User: What surface of the target does this binder cover? The target is a bacterial SCP orthologue domain-containing protein from the Terrabacteria group, and the binder is a 72-residue minibinder.

Target: MARAKIPDEVGGPATRAAVAGGADRETTATAVRYLLQLLAERAPGNTVEVRVPPFGAVQCIPGPRHTRGTPPNVIETDAATWLSLASGGTTWEEGVASGRIHASGQRASLEGLVPLRY

Starting binder: QEEEEEERRFRRFFRRLRREFRRQRRENRNGEIWFDFEEGDRPYLMVFNGVDEDQFEEALRRWFRDFILAAQ

Structure prediction before any mutation:
């Protein structure tokens, strides 16, 4: 069933708690999902798929329509790295170079889109 | 065989989500399509932006294989 978007008064506090460390799984899940929501709102489009298992994934970034049957542009990372990218604790380049971010495809980059304002 | 069983599982999964996809498209034809669904004990967030039904199915199939089946 579809749910309403996560409101700022819920997502903001969850994000701050998760970034500070020690948040439980539910709070971390809310933070990850809220930040993915913000990314999709900041850069609407369907050129890149950003995945943060097990919590969610969004399509974002304007660009050419994905050709059916070809590999998509994919960015995949874990919750800790996603939180660090979104909060400014890790730059995009640092995350990719360290192997914490898996980026596949010519357009698979969040450079200039992170950190997010939460 | 396993491939045929996986396809049947995906078709059941897709049928569940397709009705909601069409409903949201009618309400917001150029906008975000938002899913919160439960497999196992937790919801997954899925957000699709500006996709037609064929693009939705293709993306969902990738996600189903990589995350939904893997989480089972």
């Amino acid at each position: 069933m579809a749910r309403a978007k996560i409101p700022d008064e819920v997502g903001g506090p969850a994000t701050r708690a998760a970034v500070a460390g020690g948040a439980d799984r539910e709070t971390t899940a809310t933070a990850v999902r809220y930040l993915l929501q913000l990314l999709a709102e900041r850069a609407p489009g369907n050129t890149v798929e950003v995945r943060v298992p097990p919590f969610g994934a969004v399509q974002c970034i304007p660009g050419p329509r994905h050709t059916r049957g070809t590999p998509p542009n994919v960015i995949e990372t874990d919750a800790a790295t996603w939180l660090s990218l979104a909060s400014g604790g890790t730059t995009w380049e640092e995350g990719v170079a360290s192997g914490r971010i898996h980026a596949s495809g010519q357009r698979a980059s969040l450079e200039g889109l992170v950190p997010l304002r939460y | 065989q396993e491939e045929e069983e996986e396809e049947r599982r995906f078709r059941r999964f897709f049928r569940r989500l397709r009705r909601e996809f069409r409903r949201q498209r009618r309400e917001n034809r150029n906008g975000e399509i938002w899913f919160d669904f439960e497999e196992g004990d937790r919801p997954y967030l899925m957000v699709f932006n500006g996709v037609d039904e064929d693009q939705f199915e293709e993306a969902l199939r990738r996600w189903f294989r990589d995350f939904i089946l893997a989480a089972q």

Expert: It covers an exposed strand edge, a neighboring helix, nearby loops and the target's N-terminus. The binder's second strand pairs with that edge, flanked by its first strand and second helix. All structures and binding outcomes here are computed rather than measured.

User: Take that binder as the baseline. Might its Asn49 to Ser variant be expected to bind more poorly?

Expert: Yes, poorer binding is expected. Asn49, on the binder's second strand, hydrogen-bonds to the backbone of target Gly45 and Gln59. Serine may be too short to reach, though this design yields no reliable model of the complex.

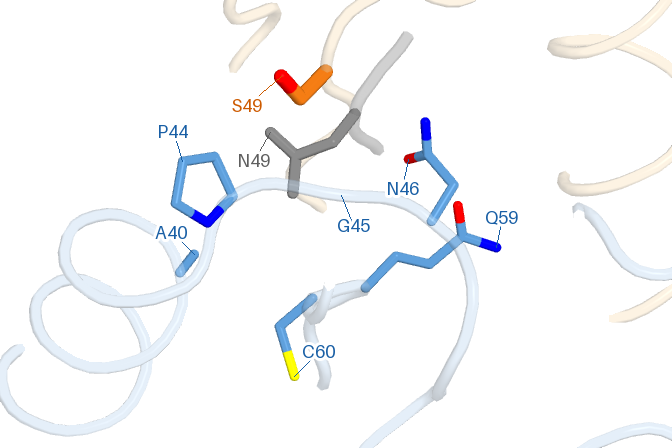
Asn49 to Ser, with the old side chain gray, the new one orange, and target residues including Gly45, Asn46 and Gln59 blue. Throughout, dashed lines are the polar contacts of just the one model drawn; some don't hold up in repeat predictions, and the text doesn't count them.

User: If you tried Gln55 to Glu in the binder, what would you anticipate?

Expert: An improvement in predicted binding. Gln55, on the binder's second helix, only grazes target Arg65, whereas glutamate forms a salt bridge with it. Adding a complementary charge at nearly the same size probably explains the gain. This design becomes the baseline.

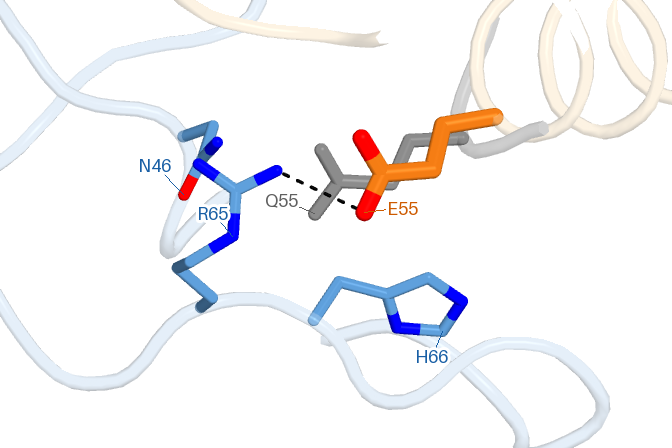
Gln55 to Glu, near target Asn46, Arg65 and His66.

User: Predict the consequence of binder Val47 to Leu for target engagement.

Expert: Probably much weaker engagement. The valine pairs its backbone with target Ala57 and Gln59 and rests against target Val58. The leucine design cannot be placed with confidence, perhaps because leucine is longer and less inclined to form a strand.

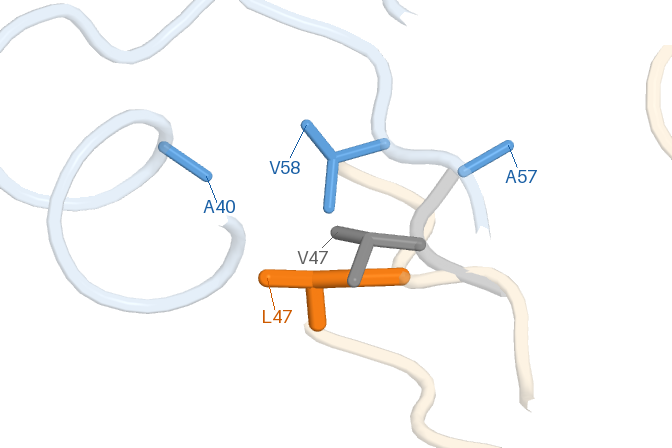
Val47 to Leu, beside target Ala40, Ala57 and Val58.

User: Claim: the binder's Asp36 to His variant and the baseline bind about equally. True or false?

Expert: False; the variant is predicted to bind far worse. In the baseline, this first-strand aspartate pairs its backbone with target Arg3 and forms a salt bridge with target Arg33. Histidine lacks the negative charge, which may be why no convincing complex emerges.

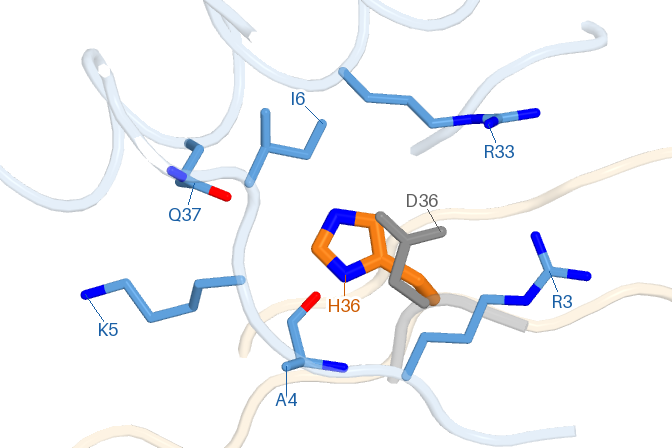
Asp36 to His, with target Arg3, Ile6 and Arg33.

User: Might Leu45 to Pro in the binder be expected to weaken binding?

Expert: Yes, much poorer binding is expected. The leucine lies against target Arg33, Leu36 and Gln37 while its backbone pairs with target Phe55 and Ala57. Proline has no amide hydrogen to donate and likely disrupts the pairing; the binder's placement becomes uncertain.

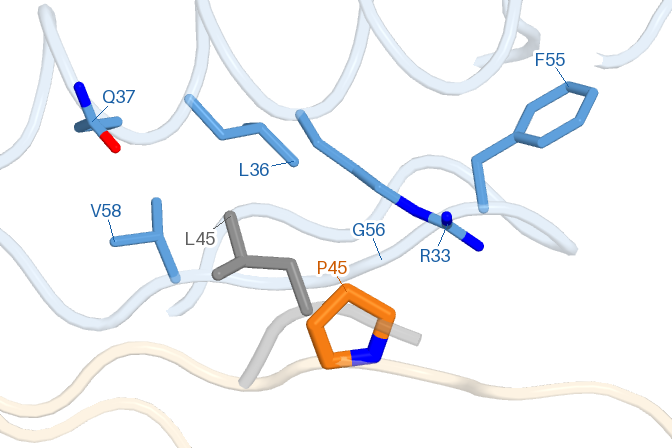
Leu45 to Pro, among target Arg33, Leu36, Gln37 and Phe55.

User: What would you anticipate from Asn49 to Ser now that the binder carries Glu55?

Expert: A large predicted decline. The asparagine still nestles against target Gly45 and hydrogen-bonds to its backbone. Serine again leaves no dependable model, suggesting that the longer amide matters in both backgrounds.

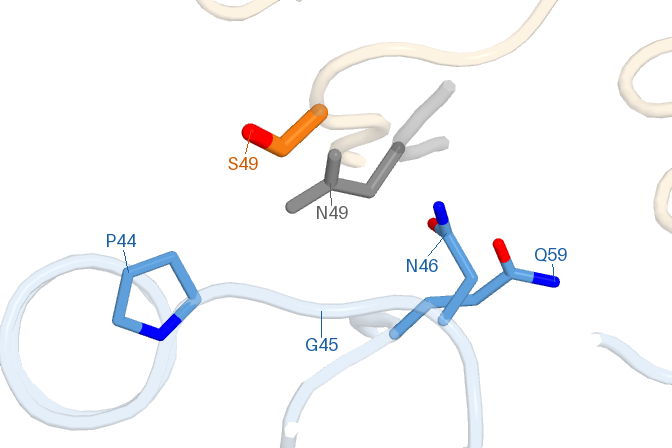
Asn49 to Ser, near target Pro44, Gly45, Asn46 and Gln59.

User: Predict what binder Asp36 to Lys does to engagement.

Expert: It probably becomes much weaker. Lysine puts a positive charge where aspartate pairs with target Arg33. No trustworthy bound structure results, but together with histidine it suggests that this spot favors an acid.

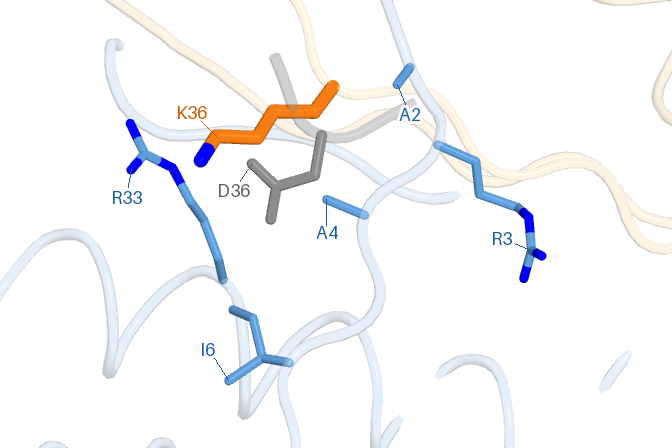
Asp36 to Lys, beside target Arg3, Ile6 and Arg33.

User: Claim: Trp63 to Arg in the binder leaves binding about equal. True or false?

Expert: False; computed binding is far worse. From the second helix, the tryptophan spreads over target Glu49, Ala57, Val58 and Gln59 and hydrogen-bonds to that glutamate. Arginine presumably cannot replace the broad ring, and the design finds no clear docking position.

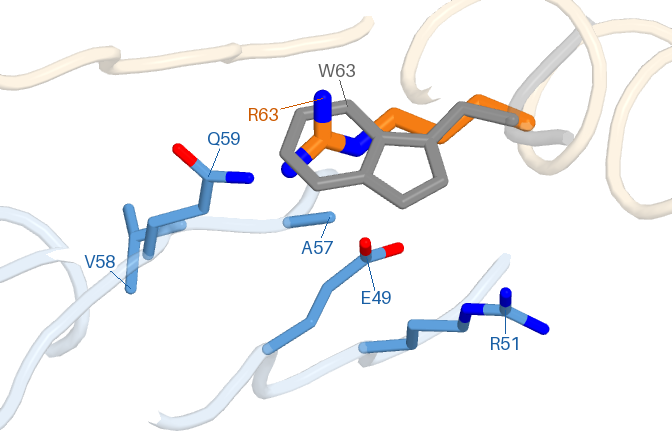
Trp63 to Arg, with target Glu49, Ala57, Val58 and Gln59.

User: Might the binder's Met46 to Phe variant bind more poorly?

Expert: No; it is predicted to bind far better. The second-strand methionine merely brushes target Ala57, while phenylalanine settles on target Gly56. Glycine leaves its backbone exposed, which plausibly suits a flat ring. Elsewhere, binder Trp34 gains contact with target Ala40, and binder Asp52 a salt bridge with target Arg68. Phe46 joins Glu55 in the baseline.

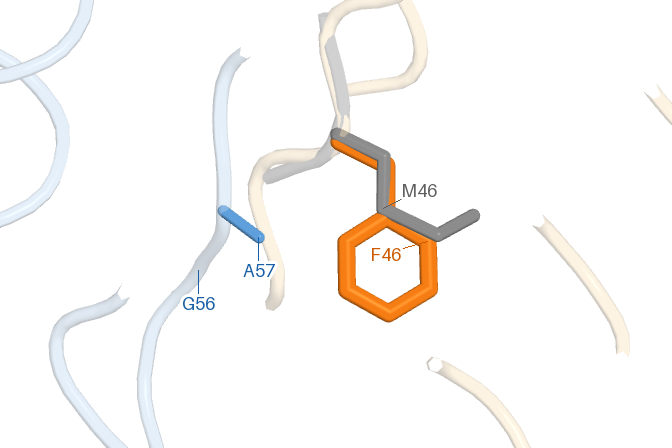
Met46 to Phe, next to target Gly56 and Ala57.

User: If you tried Asp52 to His in the binder, what would you expect?

Expert: A decline in modelled binding. This loop aspartate pairs with target Arg68, whereas histidine only skims target Arg65. The lost salt bridge is a likely cause, although binder Phe46 also loses its contact with target Gly56.

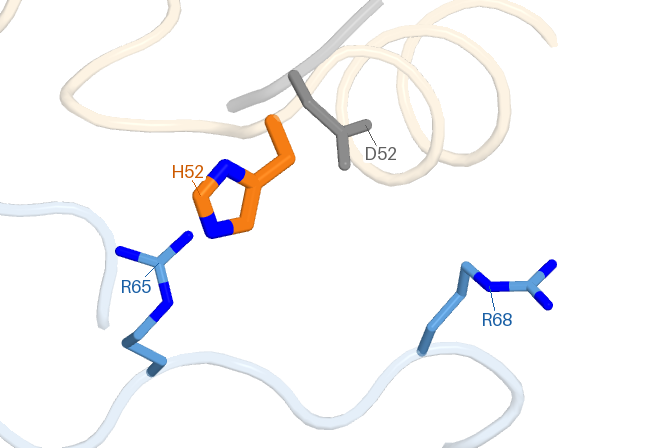
Asp52 to His, near target Arg65 and Arg68.

User: Predict the consequence of binder Phe67 to Ser.

Expert: Probably far weaker engagement. This second-helix ring fills a patch formed by target Arg51, Pro53, Pro54, Gly56 and Ala57. Small, polar serine would presumably leave it uncovered, though the modelled complex is too uncertain to show that.

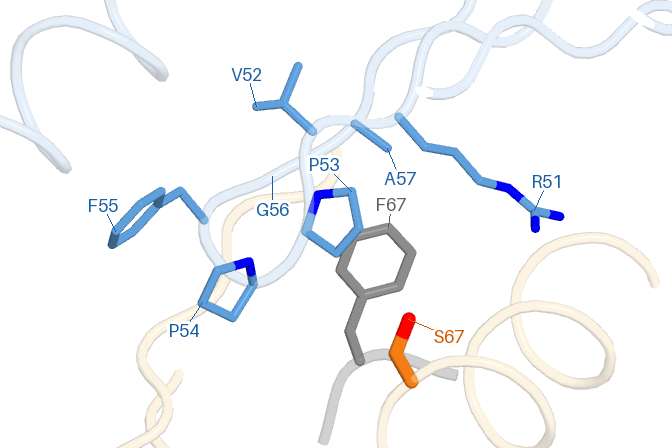
Phe67 to Ser, among target Arg51, Pro53, Pro54 and Gly56.

User: Claim: the binder's Glu32 to Arg variant binds about as well as the baseline. True or false?

Expert: False; it is predicted to bind better. The first-strand glutamate hardly reaches target Ala40 and Pro44. Arginine hydrogen-bonds to that alanine's backbone and lies against the proline. It probably helps by being longer and able to donate a hydrogen bond to a carbonyl. The baseline now includes Arg32.

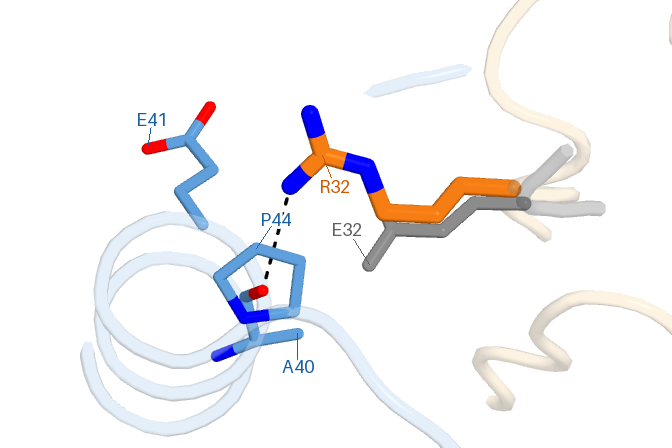
Glu32 to Arg, beside target Ala40, Glu41 and Pro44.

User: Might binder Phe67 to Tyr be expected to give poorer binding?

Expert: Yes, much poorer binding is expected. Tyrosine keeps contact with target Arg51 and Pro53 and gains a hydrogen bond to target Glu76, but leaves target Pro54, Gly56 and Ala57. Accommodating the hydroxyl seems to draw the ring out of its largely nonpolar seat.

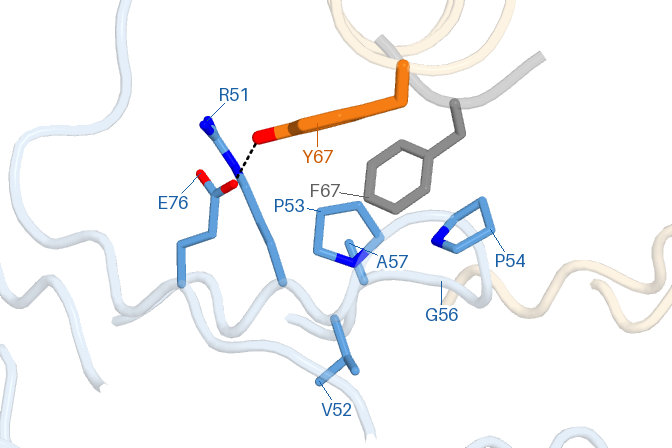
Phe67 to Tyr, with target Arg51, Pro53, Pro54 and Glu76.

User: What outcome would you anticipate for Glu58 to Asn in the binder?

Expert: A predicted decline. The second-helix glutamate leans on target Arg68 and hydrogen-bonds to the backbone of target Gly69. Asparagine makes no lasting target contact, and binder Glu55 loses a hydrogen bond to target Thr67. Asparagine is a poor helix former, so it may unsettle its neighbors.

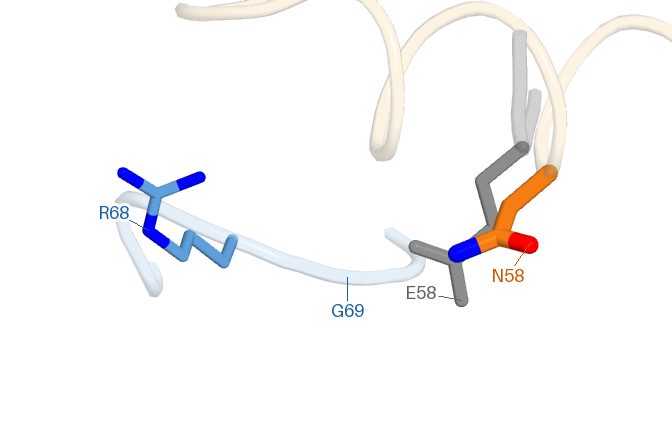
Glu58 to Asn, near target Arg68 and Gly69.

User: Predict the consequence of binder Glu55 to Gln for engagement.

Expert: Probably no change. Glutamine keeps touching target Thr67 but gives up a hydrogen bond to it and salt bridges with target Arg65 and Arg68. The contacts don't explain why reversing an earlier gain costs so little; perhaps the charge matters less with binder Phe46 and Arg32 present. The baseline keeps Glu55.

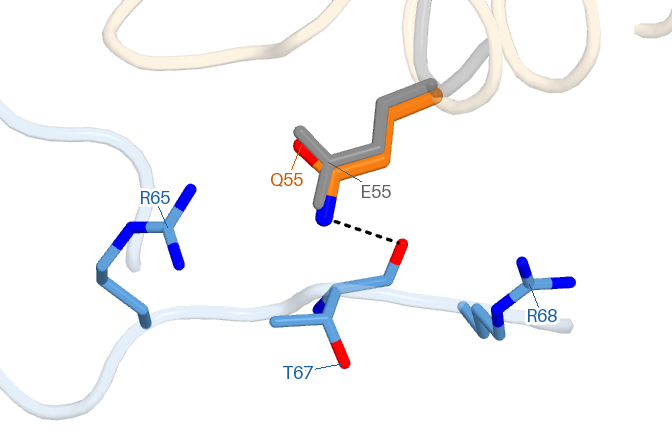
Glu55 to Gln, beside target Arg65, Thr67 and Arg68.

User: Claim: the binder's Tyr44 to Gln variant matches the baseline. True or false?

Expert: False; its predicted binding is far worse. The second-strand tyrosine rests on target Pro54. Glutamine instead hydrogen-bonds to that proline's backbone and touches target Phe55, while binder Phe46 loses target Gly56. Aromatic rings sit well on proline, and a polar bond appears to be a poor exchange.

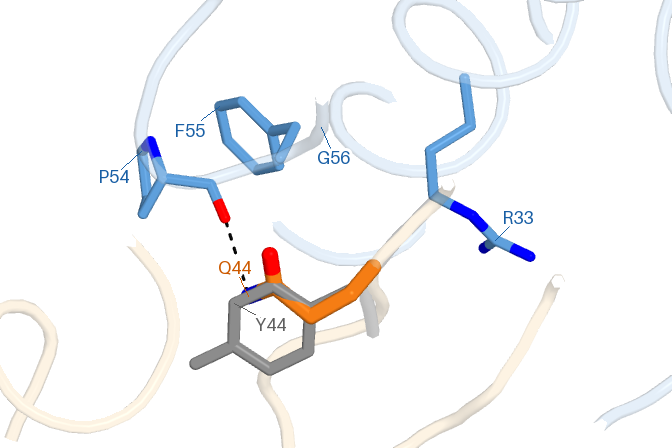
Tyr44 to Gln, with target Pro54, Phe55 and Gly56.

User: Might Trp63 to Arg weaken binding in the present baseline?

Expert: Yes, far poorer binding is expected. Here arginine forms a salt bridge with target Glu49, and it touches target Ala57 and hydrogen-bonds to its backbone. It lacks tryptophan's contacts with target Val58 and Gln59, so broad coverage apparently outweighs charge pairing.

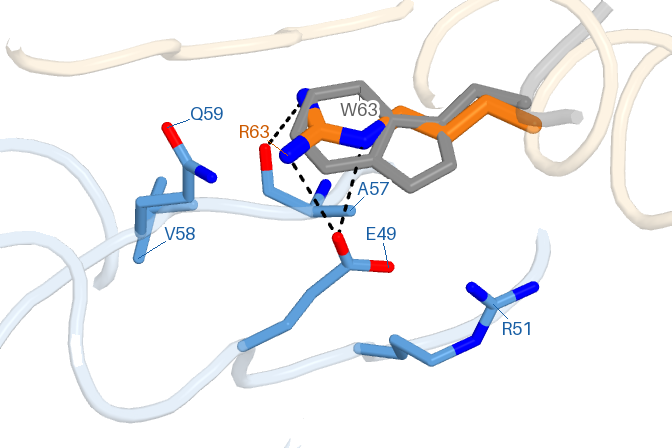
Trp63 to Arg, among target Glu49, Arg51, Ala57 and Val58.

User: If you tried Leu45 to Phe in the binder, what would you anticipate?

Expert: A steep decline in computed binding. The backbone pairing survives, as do contacts with target Arg33 and Gln37, but the one with target Leu36 goes. Binder Arg32 and Trp34 also lose their hold on target Ala40. The bulkier ring may wedge the binder away from the target's helix.

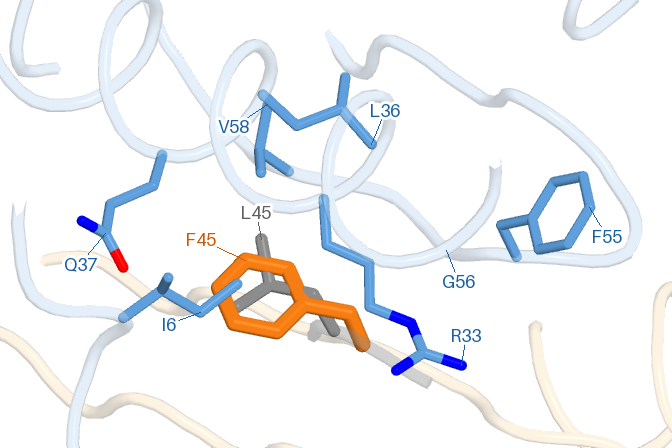
Leu45 to Phe, near target Arg33, Leu36 and Gln37.

User: Predict how binder Glu58 to Thr affects engagement.

Expert: Probably no change, and the baseline stands. Threonine only grazes target Gly69, giving up glutamate's hydrogen bond there and its contact with target Arg68. Those interactions therefore look dispensable, and asparagine's decline more likely reflects the neighboring contacts lost with it.

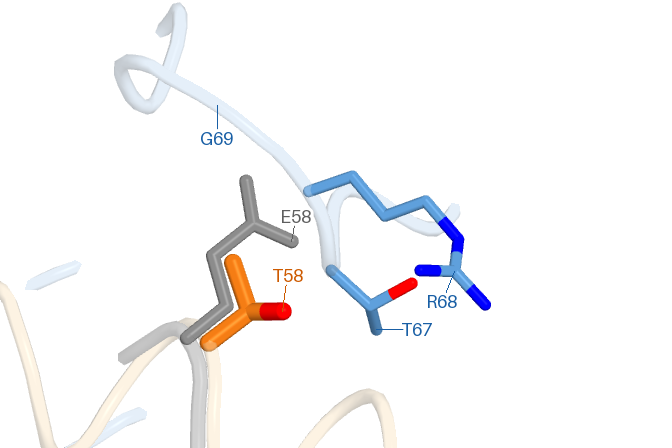
Glu58 to Thr, beside target Thr67, Arg68 and Gly69.

User: Which design ranks best overall?

Expert: The one with three substitutions, Glu32 to Arg, Met46 to Phe and Gln55 to Glu. It is predicted to bind far better than the starting binder, and its interface is modelled with confidence.

Best design: QEEEEEERRFRRFFRRLRREFRRQRRENRNGRIWFDFEEGDRPYLFVFNGVDEDEFEEALRRWFRDFILAAQ

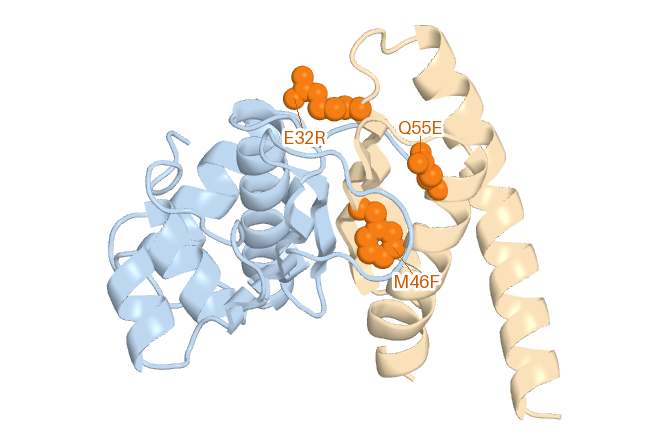
The whole final complex, with the target pale blue, the binder pale orange and the side chains that differ from the start as orange spheres.

User: What does this target want from a binder?

Expert: The predictions favor a binder strand paired with target Phe55 through Gln59 and carrying closely fitted side chains: aromatic rings at 44 and 46, leucine at 45, valine at 47 and asparagine at 49. Alongside it, they favor binder Trp63 and Phe67 covering the face of the target's sheet and the adjoining prolines.

Around that core, they favor acids at binder positions 36 and 52, facing target Arg33 and Arg68, and arginine at 32 to reach the backbone of target Ala40. An acid at binder 55 helps in one background but seems optional in the best design, and binder 58 accepts glutamate or threonine more readily than asparagine.

They disfavor proline or extra bulk at binder 45, leucine at 47, serine at 49, and histidine or lysine in place of the acids where tried. They also disfavor trading a well-seated ring's packing for a new polar bond, which sharply lowers predicted binding at binder 44, 63 and 67.